The target is an Apple domain-containing protein from Penicillium brevicompactum, or possibly one domain of it: MPSIYASVFLATALALSGAQASSECYQSVHNSTMGFFSGAAFSFSYEVQTAADCLNWCGSLEKCQAWLYVGTECDLYRTAPLSVAEIPGFTLGACV

The starting antibody Fv, with VH and VL each numbered sequentially, is: VH: EVQLQQSGAELVKAGASVKLSCPASGLSIKNSIIHWVKQRPEQGLEWIGRILVSYAYTKFDPKFQGKATITADTSSNTAYLQLSSLTSEDTAVYYCARVGENNALYWGQGTTLTVSS VL: DIQMTQSSSSFSVSLGDRVTITCKATEDIYNKLAWYQQKPGSAPRLLISGASTLQTGVPSRFSGSGSGKDYTLSITSLQTEDVATYYCQQDYSDPLTFGGGTKLEIK

This is the structural model for those sequences.
Amino acid sequence: MPSIYASVFLATALALSGAQASSECYQSVHNSTMGFFSGAAFSFSYEVQTAADCLNWCGSLEKCQAWLYVGTECDLYRTAPLSVAEIPGFTLGACV
Amino acid sequence: EVQLQQSGAELVKAGASVKLSCPASGLSIKNSIIHWVKQRPEQGLEWIGRILVSYAYTKFDPKFQGKATITADTSSNTAYLQLSSLTSEDTAVYYCARVGENNALYWGQGTTLTVSS
Amino acid sequence: DIQMTQSSSSFSVSLGDRVTITCKATEDIYNKLAWYQQKPGSAPRLLISGASTLQTGVPSRFSGSGSGKDYTLSITSLQTEDVATYYCQQDYSDPLTFGGGTKLEIK
């Protein structure tokens, strides 16, 4: 369903309003970047069509602070990555 | 018909390493996710890890970090599980499995690994 | 880790019985659950994916249901070929985990 993409635009508009000036690290997108985490992803899916869908899924969950996207796999994490590396094919949503 | 054609048995000495093969027929593993699962009668089924073959992206149960390595070779259409520093606790049946629709697992027939002292 | 508990390790059953096997997760798994059948000496065989989706080639006497933490596999009109061990497995969270299995035995 295309509603996920519309939700991303709505979230961006709310961030621009400044009403929710929180540090939401999952929105910091890093292309060609892999993150290395201390623990396992608390959830994952192999059927996420875009990095934006992965971002939106993380954003729908209060405990999600970071996400990693590769192929159609989206992995969600409770913590920031310990380190990062430039690796083609991976997209990371986190404060680094 | 898609098949994961694991060998039936391996006998290996404690302390050695072994590399178990999961050759596939009827599909290209390049676009596949391959899982490995350990089965012992008293311990049941234990997930070891998986590989997203196109990106060589692996995930492991922490219990197998340092014990297991998962790789794949698209030219031979084969996934591999390497187990290091073998002990009697590694004696088990090891299955490879491919992901199908709804994340369901379709299993190979398993390789029985026996670790001798 | 999400633990999967199958409350009964075995059932004694008769041909034609209705059998219900339960599986409980320690957290919500959002229907990310599969059921497998395993006979001695053989690999597990997929029966049900997504909690309720019957796999091609699996007899219609098998069905899956449940939500949240609680899931069931039902077999109506038990046949001799249904004597096996049945495992549930969650694919919601790493590490993937399996129930301990439920073995059906003919009385």
């Amino acid at each position: 369903m295309p509603s996920i993409y519309a939700s991303v635009f709505l979230a961006t508009a709310l961030a621009l309003s400044g009403a929710q000036a929180s540090s939401e690290c999952y929105q910091s997108v890093h292309n060609s970047t892999m993150g290395f985490f201390s623990g396992a992803a608390f959830s994952f899916s192999y059927e996420v069509q875009t990095a934006a869908d992965c971002l939106n899924w993380c954003g729908s969950l209060e405990k999600c602070q970071a996400w990693l996207y590769v192929g159609t796999e989206c992995d969600l994490y409770r913590t920031a990555p310990l380190s990062v590396a430039e690796i083609p094919g991976f997209t990371l949503g986190a404060c680094v | 018909e898609v098949q994961l054609q694991q060998s039936g048995a391996e006998l290996v000495k404690a302390g050695a390493s072994v590399k178990l093969s999961c050759p596939a027929s009827g599909l290209s593993i390049k676009n596949s996710i391959i899982h490995w699962v350990k089965q012992r009668p008293e311990q049941g089924l234990e997930w070891i890890g998986r590989i997203l073959v196109s990106y060589a992206y692996t995930k492991f149960d922490p219990k197998f970090q340092g014990k297991a390595t998962i790789t794949a070779d698209t030219s031979s259409n084969t996934a591999y599980l390497q187990l290091s520093s073998l002990t009697s606790e590694d004696t088990a049946v090891y299955y490879c499995a491919r992901v199908g629709e709804n994340n369901a697992l379709y299993w190979g027939q398993g390789t029985t690994l026996t670790v001798s002292s | 880790d999400i633990q999967m508990t199958q409350s009964s390790s075995s059932f004694s059953v008769s041909l034609g019985d209705r059998v219900t096997i339960t599986c409980k997760a320690t957290e919500d798994i959002y229907n990310k659950l599969a059921w497998y059948q395993q006979k001695p000496g053989s690999a597990p065989r997929l029966l049900i994916s997504g909690a309720s989706t019957l796999q091609t080639g699996v007899p219609s006497r098998f069905s899956g249901s449940g939500s949240g933490k609680d899931y069931t596999l039902s077999i109506t009109s038990l046949q001799t070929e249904d004597v096996a061990t049945y495992y549930c497995q969650q694919d919601y969270s790493d590490p993937l985990t399996f129930g301990g299995g439920t073995k059906l035995e003919i009385k």

Every structure and binding outcome here comes from a computer model's prediction of the interface, and none is measured.

Q: Round 1 makes VH E101→G + VH A104→L + VL K32→R, where none of the old residues has a lasting contact with the target. Is the variant predicted to bind more strongly or more weakly than the starting design?

A: More strongly, and it becomes the template. VL R32 hydrogen-bonds to the backbone of target F44, VH G101 grazes target Y46 and E47, and VH L104 stays clear. VH N102 takes over from N103 against target Y46, hydrogen-bonding to its backbone and to E47, while VL Y92 loses a backbone bond to F44. Arginine's reach may help, as may removing a negative charge near target E47, but no change can be credited alone.

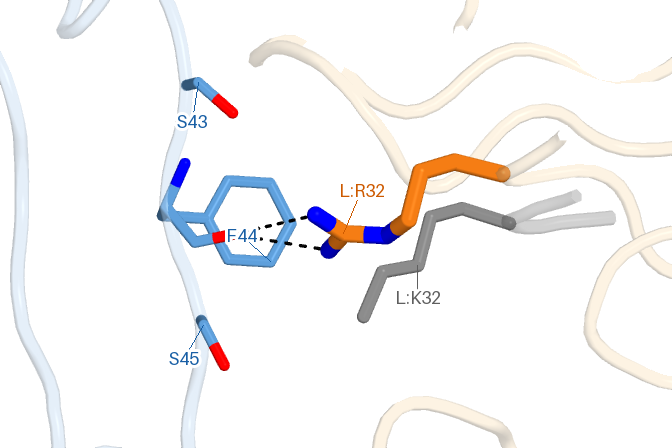
VL K32→R beside target S43, F44 and S45, with the old side chain gray, the new one orange and the target blue. Only one of the repeated predictions is pictured each time, with dashes for its possible hydrogen bonds; the discussion ignores those that don't recur across predictions.

Q: Round 2 tries VH Y55→D + VH K59→G + VH G101→D. Y55 rests on target V70, G71, G89 and F90, K59 forms a salt bridge with target D75, and G101 skims target Y46 and E47. Is predicted binding worse than the template's?

A: Yes, far worse, and the model cannot place the antibody reliably. Losing an aromatic ring and a salt bridge, while adding negative charge against an acidic site, could all contribute.

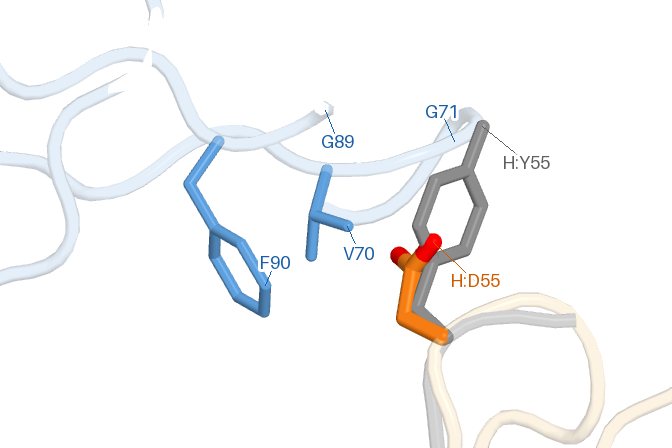
VH Y55→D near target V70, G71, G89 and F90, with the variant overlaid on the template's pose.

Q: Round 3 combines VH G101→V + VL R32→M + VL Y92→N. G101 lies lightly against target Y46 and E47, R32 bonds to the target F44 backbone, and Y92 sits against target S43, bonding to it through its own backbone. Does this compromise predicted recognition?

A: Yes, severely, with no dependable complex to inspect. Methionine cannot donate arginine's hydrogen bond, asparagine offers less surface than tyrosine, and valine may constrain the VH loop. Their effects can't be separated.

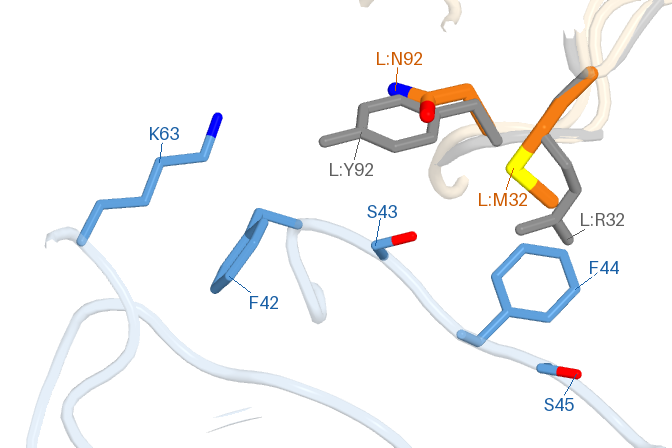
VL Y92→N and VL R32→M near target F42, S43, F44, S45 and K63, superimposed on the template's pose.

Q: Round 4 makes only VL R32→I, replacing the side chain that bonds to the target F44 backbone. Should we expect a stronger binder than the template, or a weaker one?

A: A much weaker one is predicted, with no trustworthy binding position. Isoleucine is short, branched and nonpolar, so this spot probably needs a long hydrogen-bond donor.

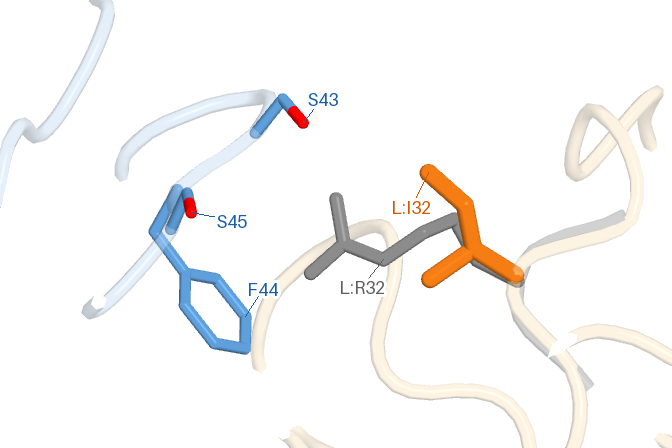
VL R32→I near target S43, F44 and S45, overlaid on the template's pose.

Q: Round 5 brings VH R50→V + VH V99→M + VH N102→K. R50 lies against target F44 and Y46, hydrogen-bonds to Y46 and forms a salt bridge with E73. V99 touches target Y46, and N102 touches and bonds to target Y46 and E47. Is the variant predicted to bind worse?

A: Yes, far worse, and its placement is uncertain. All three positions surround target Y46, so the likely cost is disruption of that tyrosine's setting.

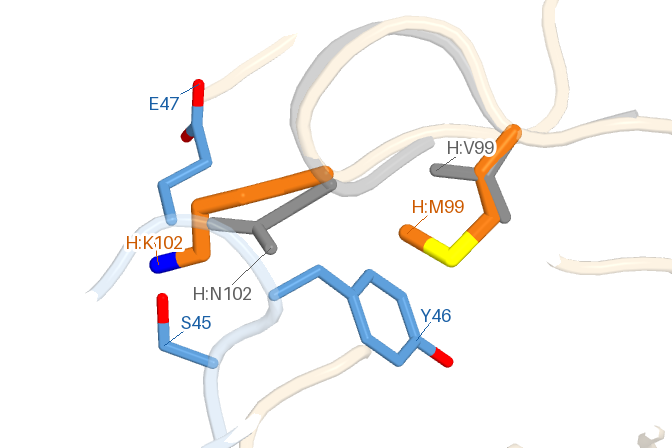
VH N102→K and VH V99→M near target S45, Y46 and E47, superimposed on the template's pose.

Q: Round 6 makes VH R50→I alone, at the residue linking target F44, Y46 and E73. Does modelled recognition suffer?

A: Yes, badly, and no reliable complex emerges. Isoleucine can supply neither the hydrogen bond nor the salt bridge, which suggests that hydrophobic bulk is no substitute here. Losing R50 could be enough to explain round 5.

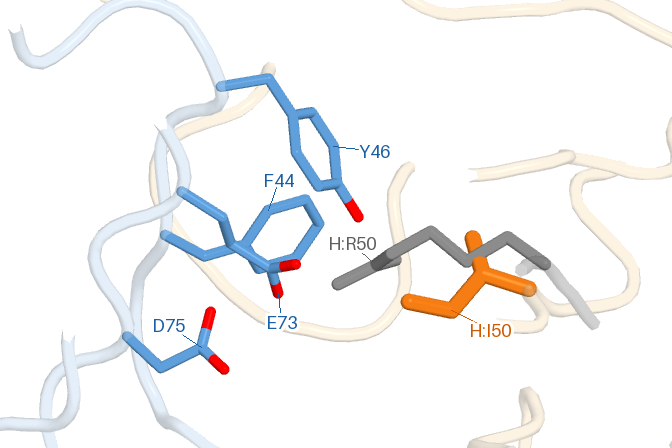
VH R50→I with target F44, Y46, E73 and D75.

Q: Round 7 tries VL S93→F, where the serine hydrogen-bonds to the backbone of target F42. Is the predicted binder stronger or weaker than the template?

A: Weaker. The phenylalanine only brushes target F42, F44 and R78. It apparently gives up a well-placed hydroxyl without finding a pocket for its ring.

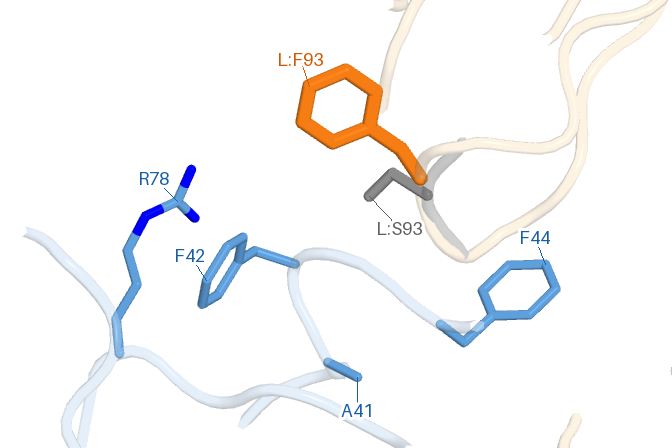
VL S93→F with target A41, F42, F44 and R78.

Q: Round 8 makes VH L52→V + VH N102→D + VL D91→L. L52 sits against target V70, N102 bonds to target E47 and the Y46 backbone, and D91 just reaches target F44. Is computed binding worse?

A: Yes, far worse. VH V52 leaves target V70 and only grazes E73, against which VH Y57 no longer rests. VL L91 still skims target F44. VH D102 stays well connected, hydrogen-bonding to target S45 and the backbone of Y46 and E47, but puts a negative charge beside E47. That repulsion and the lost packing are plausible causes, though neither is isolated.

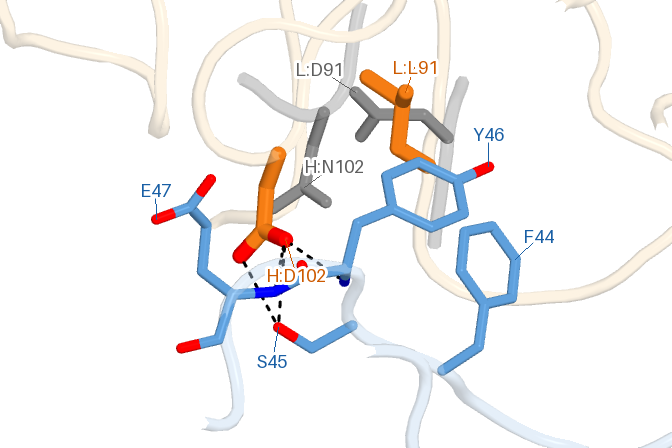
VH N102→D and VL D91→L with target F44, S45, Y46 and E47.

Q: Round 9 changes only VL D91→N, at a residue in faint contact with target F44. Does it compromise predicted recognition?

A: No, predicted recognition improves, and this becomes the template. N91 touches F44 just as lightly, so the contacts don't explain the gain. Shedding a charge while keeping the same shape and some polarity may suit this spot. Leucine also removed the charge in round 8, but other changes clouded its effect.

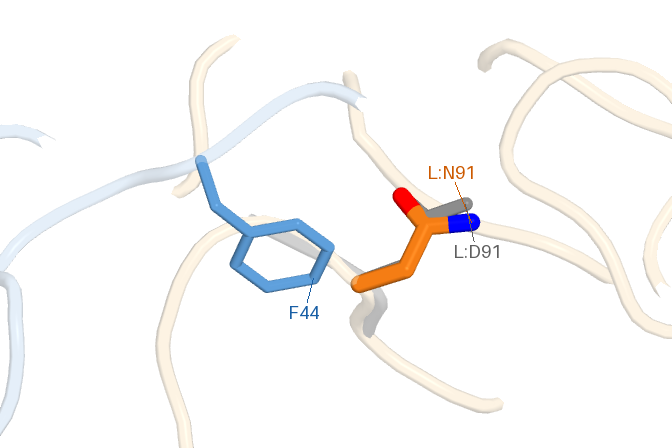
VL D91→N beside target F44.

Q: Round 10 combines VH R50→S + VH L52→I + VH G101→L. R50 engages target Y46 and E73, L52 meets target V70, and G101 brushes target Y46 and E47. Does the model expect stronger or weaker binding?

A: Much weaker, and it finds no convincing arrangement. Serine is polar but short and uncharged, so the loss of R50 is again the leading suspect, though the other changes may add to it.

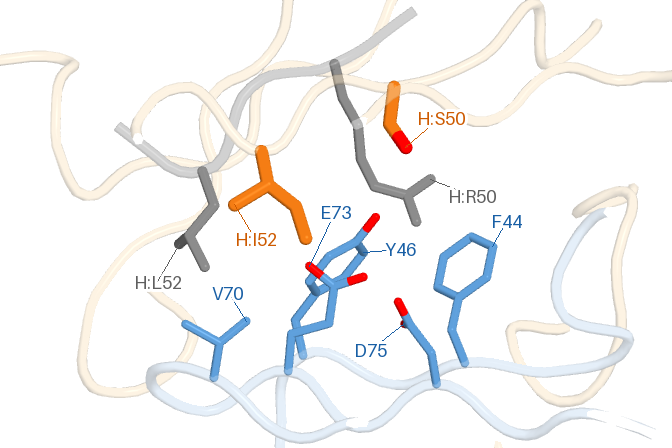
VH R50→S and VH L52→I with target F44, Y46, V70, E73 and D75.

Q: Round 11 makes VL L96→V, shortening a side chain that lies against target F44. Is the variant a worse binder in the prediction?

A: No, it is predicted to be better and becomes the template. V96 keeps the F44 contact, and VL D94 gains a backbone-to-backbone hydrogen bond with target A41. The smaller residue may let the loop settle closer, even though D94 now sits near the like charge of target D75.

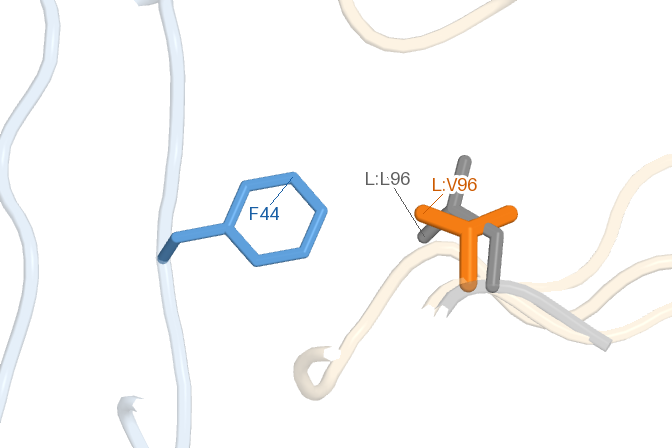
VL L96→V beside target F44.

Q: Round 12 tries VL R32→Y, again at the arginine bonded to the target F44 backbone. Is predicted recognition compromised?

A: Yes, heavily. The tyrosine merely skims target F44, S45 and W57, and VH N102 loses its bond to target S45 and its packing against Y46. Tyrosine can donate a hydrogen bond, but its rigid ring seems unable to deliver one where arginine does.

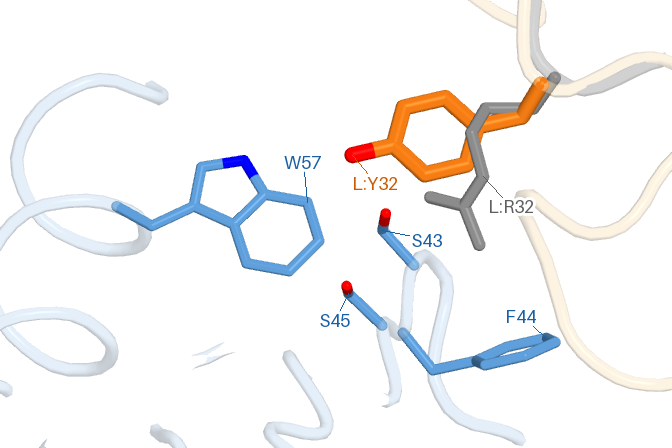
VL R32→Y with target S43, F44, S45 and W57.

Q: Round 13 makes VL R32→P, replacing that same partner of the target F44 backbone. Is a stronger or a weaker binder expected?

A: A far weaker one is predicted. Proline makes no lasting target contact. VL N91 settles against target F44, but VH N102 loses its bonds to target S45 and E47 and its packing against Y46. As with tyrosine, the effect crosses chains, suggesting that R32 helps hold the target where VH can reach it.

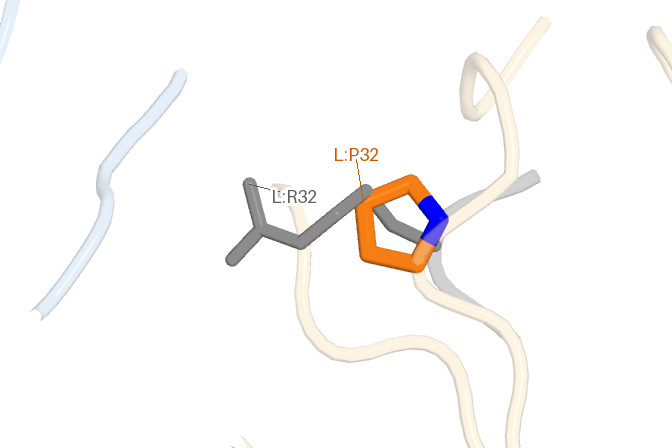
VL R32→P, with the earlier binder overlaid on the new pose and no target residue near enough to draw.

Q: Round 14 brings VH I33→L + VH Y55→G + VL Y92→L. I33 touches target Y46, and Y55 covers target V70, G71, G89 and F90. Y92 rests on target S43 and bonds through its backbone to S43 and F44. Is modelled binding worse?

A: Yes, far worse, with no settled binding position. Removing aromatic rings from both chains probably costs packing, but the blame can't be divided among the changes.

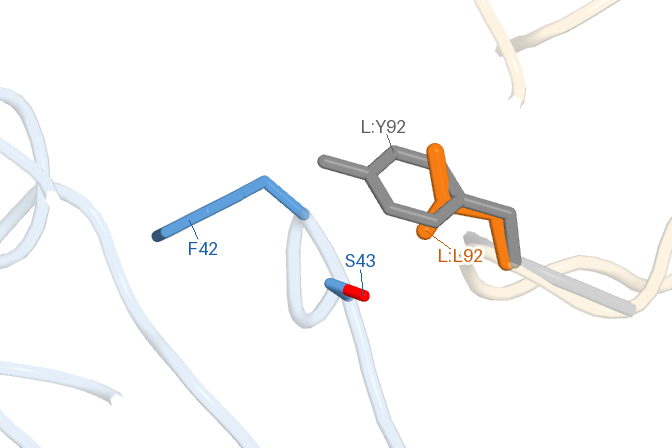
VL Y92→L near target F42 and S43, superimposed on the template's pose.

Q: Round 15 makes VH L105→A, at a residue with no persistent target contact. Does predicted recognition suffer?

A: No, it is essentially unaffected, and the template stays as it is. Alanine doesn't engage the target either, so this side chain seems to matter little to the interface.

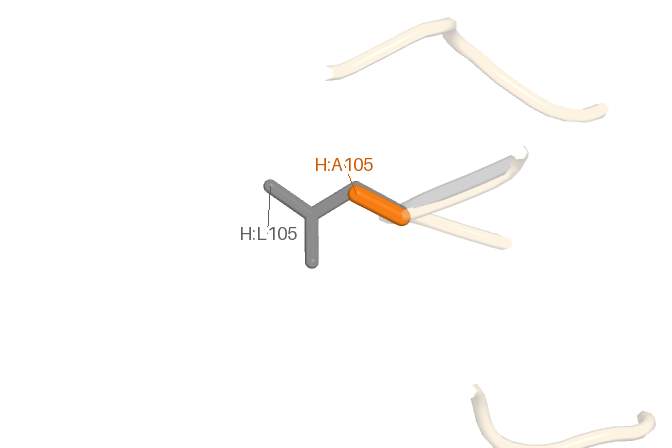
VH L105→A, with no target residue close enough to show.

The best design is the round 11 template, carrying VH E101→G + VH A104→L + VL K32→R + VL D91→N + VL L96→V. It has a confidently modelled interface and is predicted to bind far better than the start: VH: EVQLQQSGAELVKAGASVKLSCPASGLSIKNSIIHWVKQRPEQGLEWIGRILVSYAYTKFDPKFQGKATITADTSSNTAYLQLSSLTSEDTAVYYCARVGGNNLLYWGQGTTLTVSS VL: DIQMTQSSSSFSVSLGDRVTITCKATEDIYNRLAWYQQKPGSAPRLLISGASTLQTGVPSRFSGSGSGKDYTLSITSLQTEDVATYYCQQNYSDPVTFGGGTKLEIK

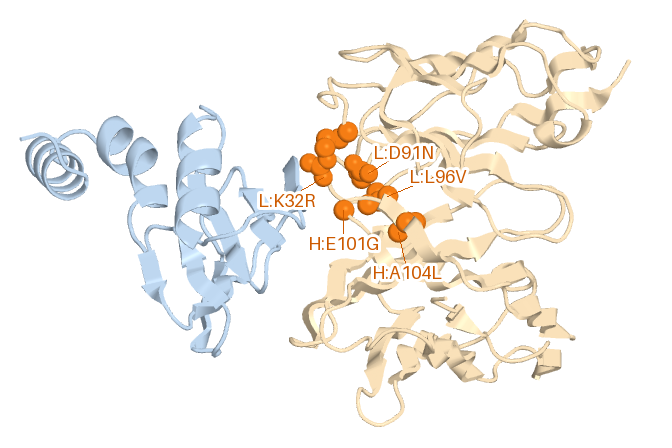
The whole final complex, with the target pale blue, the binder pale orange and side chains that differ from the start as orange spheres.

The predictions favor a binder that hydrogen-bonds along target A41 to E47 while enclosing the rings of F44 and Y46. The clearest preferences are for arginine at VL 32, reaching the F44 backbone, and at VH 50, linking Y46 and E73. They also favor a small hydroxyl at VL 93, neutral asparagine at VL 91 and compact valine at VL 96, with the backbones of VL Y92 and D94 pairing with the target's.

Other positions are supported by modelled contacts but were changed only in groups, or not at all. VH I33, H35, V99 and N102 surround target Y46, with glycine nearby at VH 101. VH L52, Y55 and Y57 cover the hydrophobic patch around target V70 and F90, and VH K59 pairs with target D75.

The predictions argue against replacing either arginine, putting a bulky ring at VL 93 and, less certainly, removing the contacting tyrosines or adding acidic side chains to the VH loops facing this site.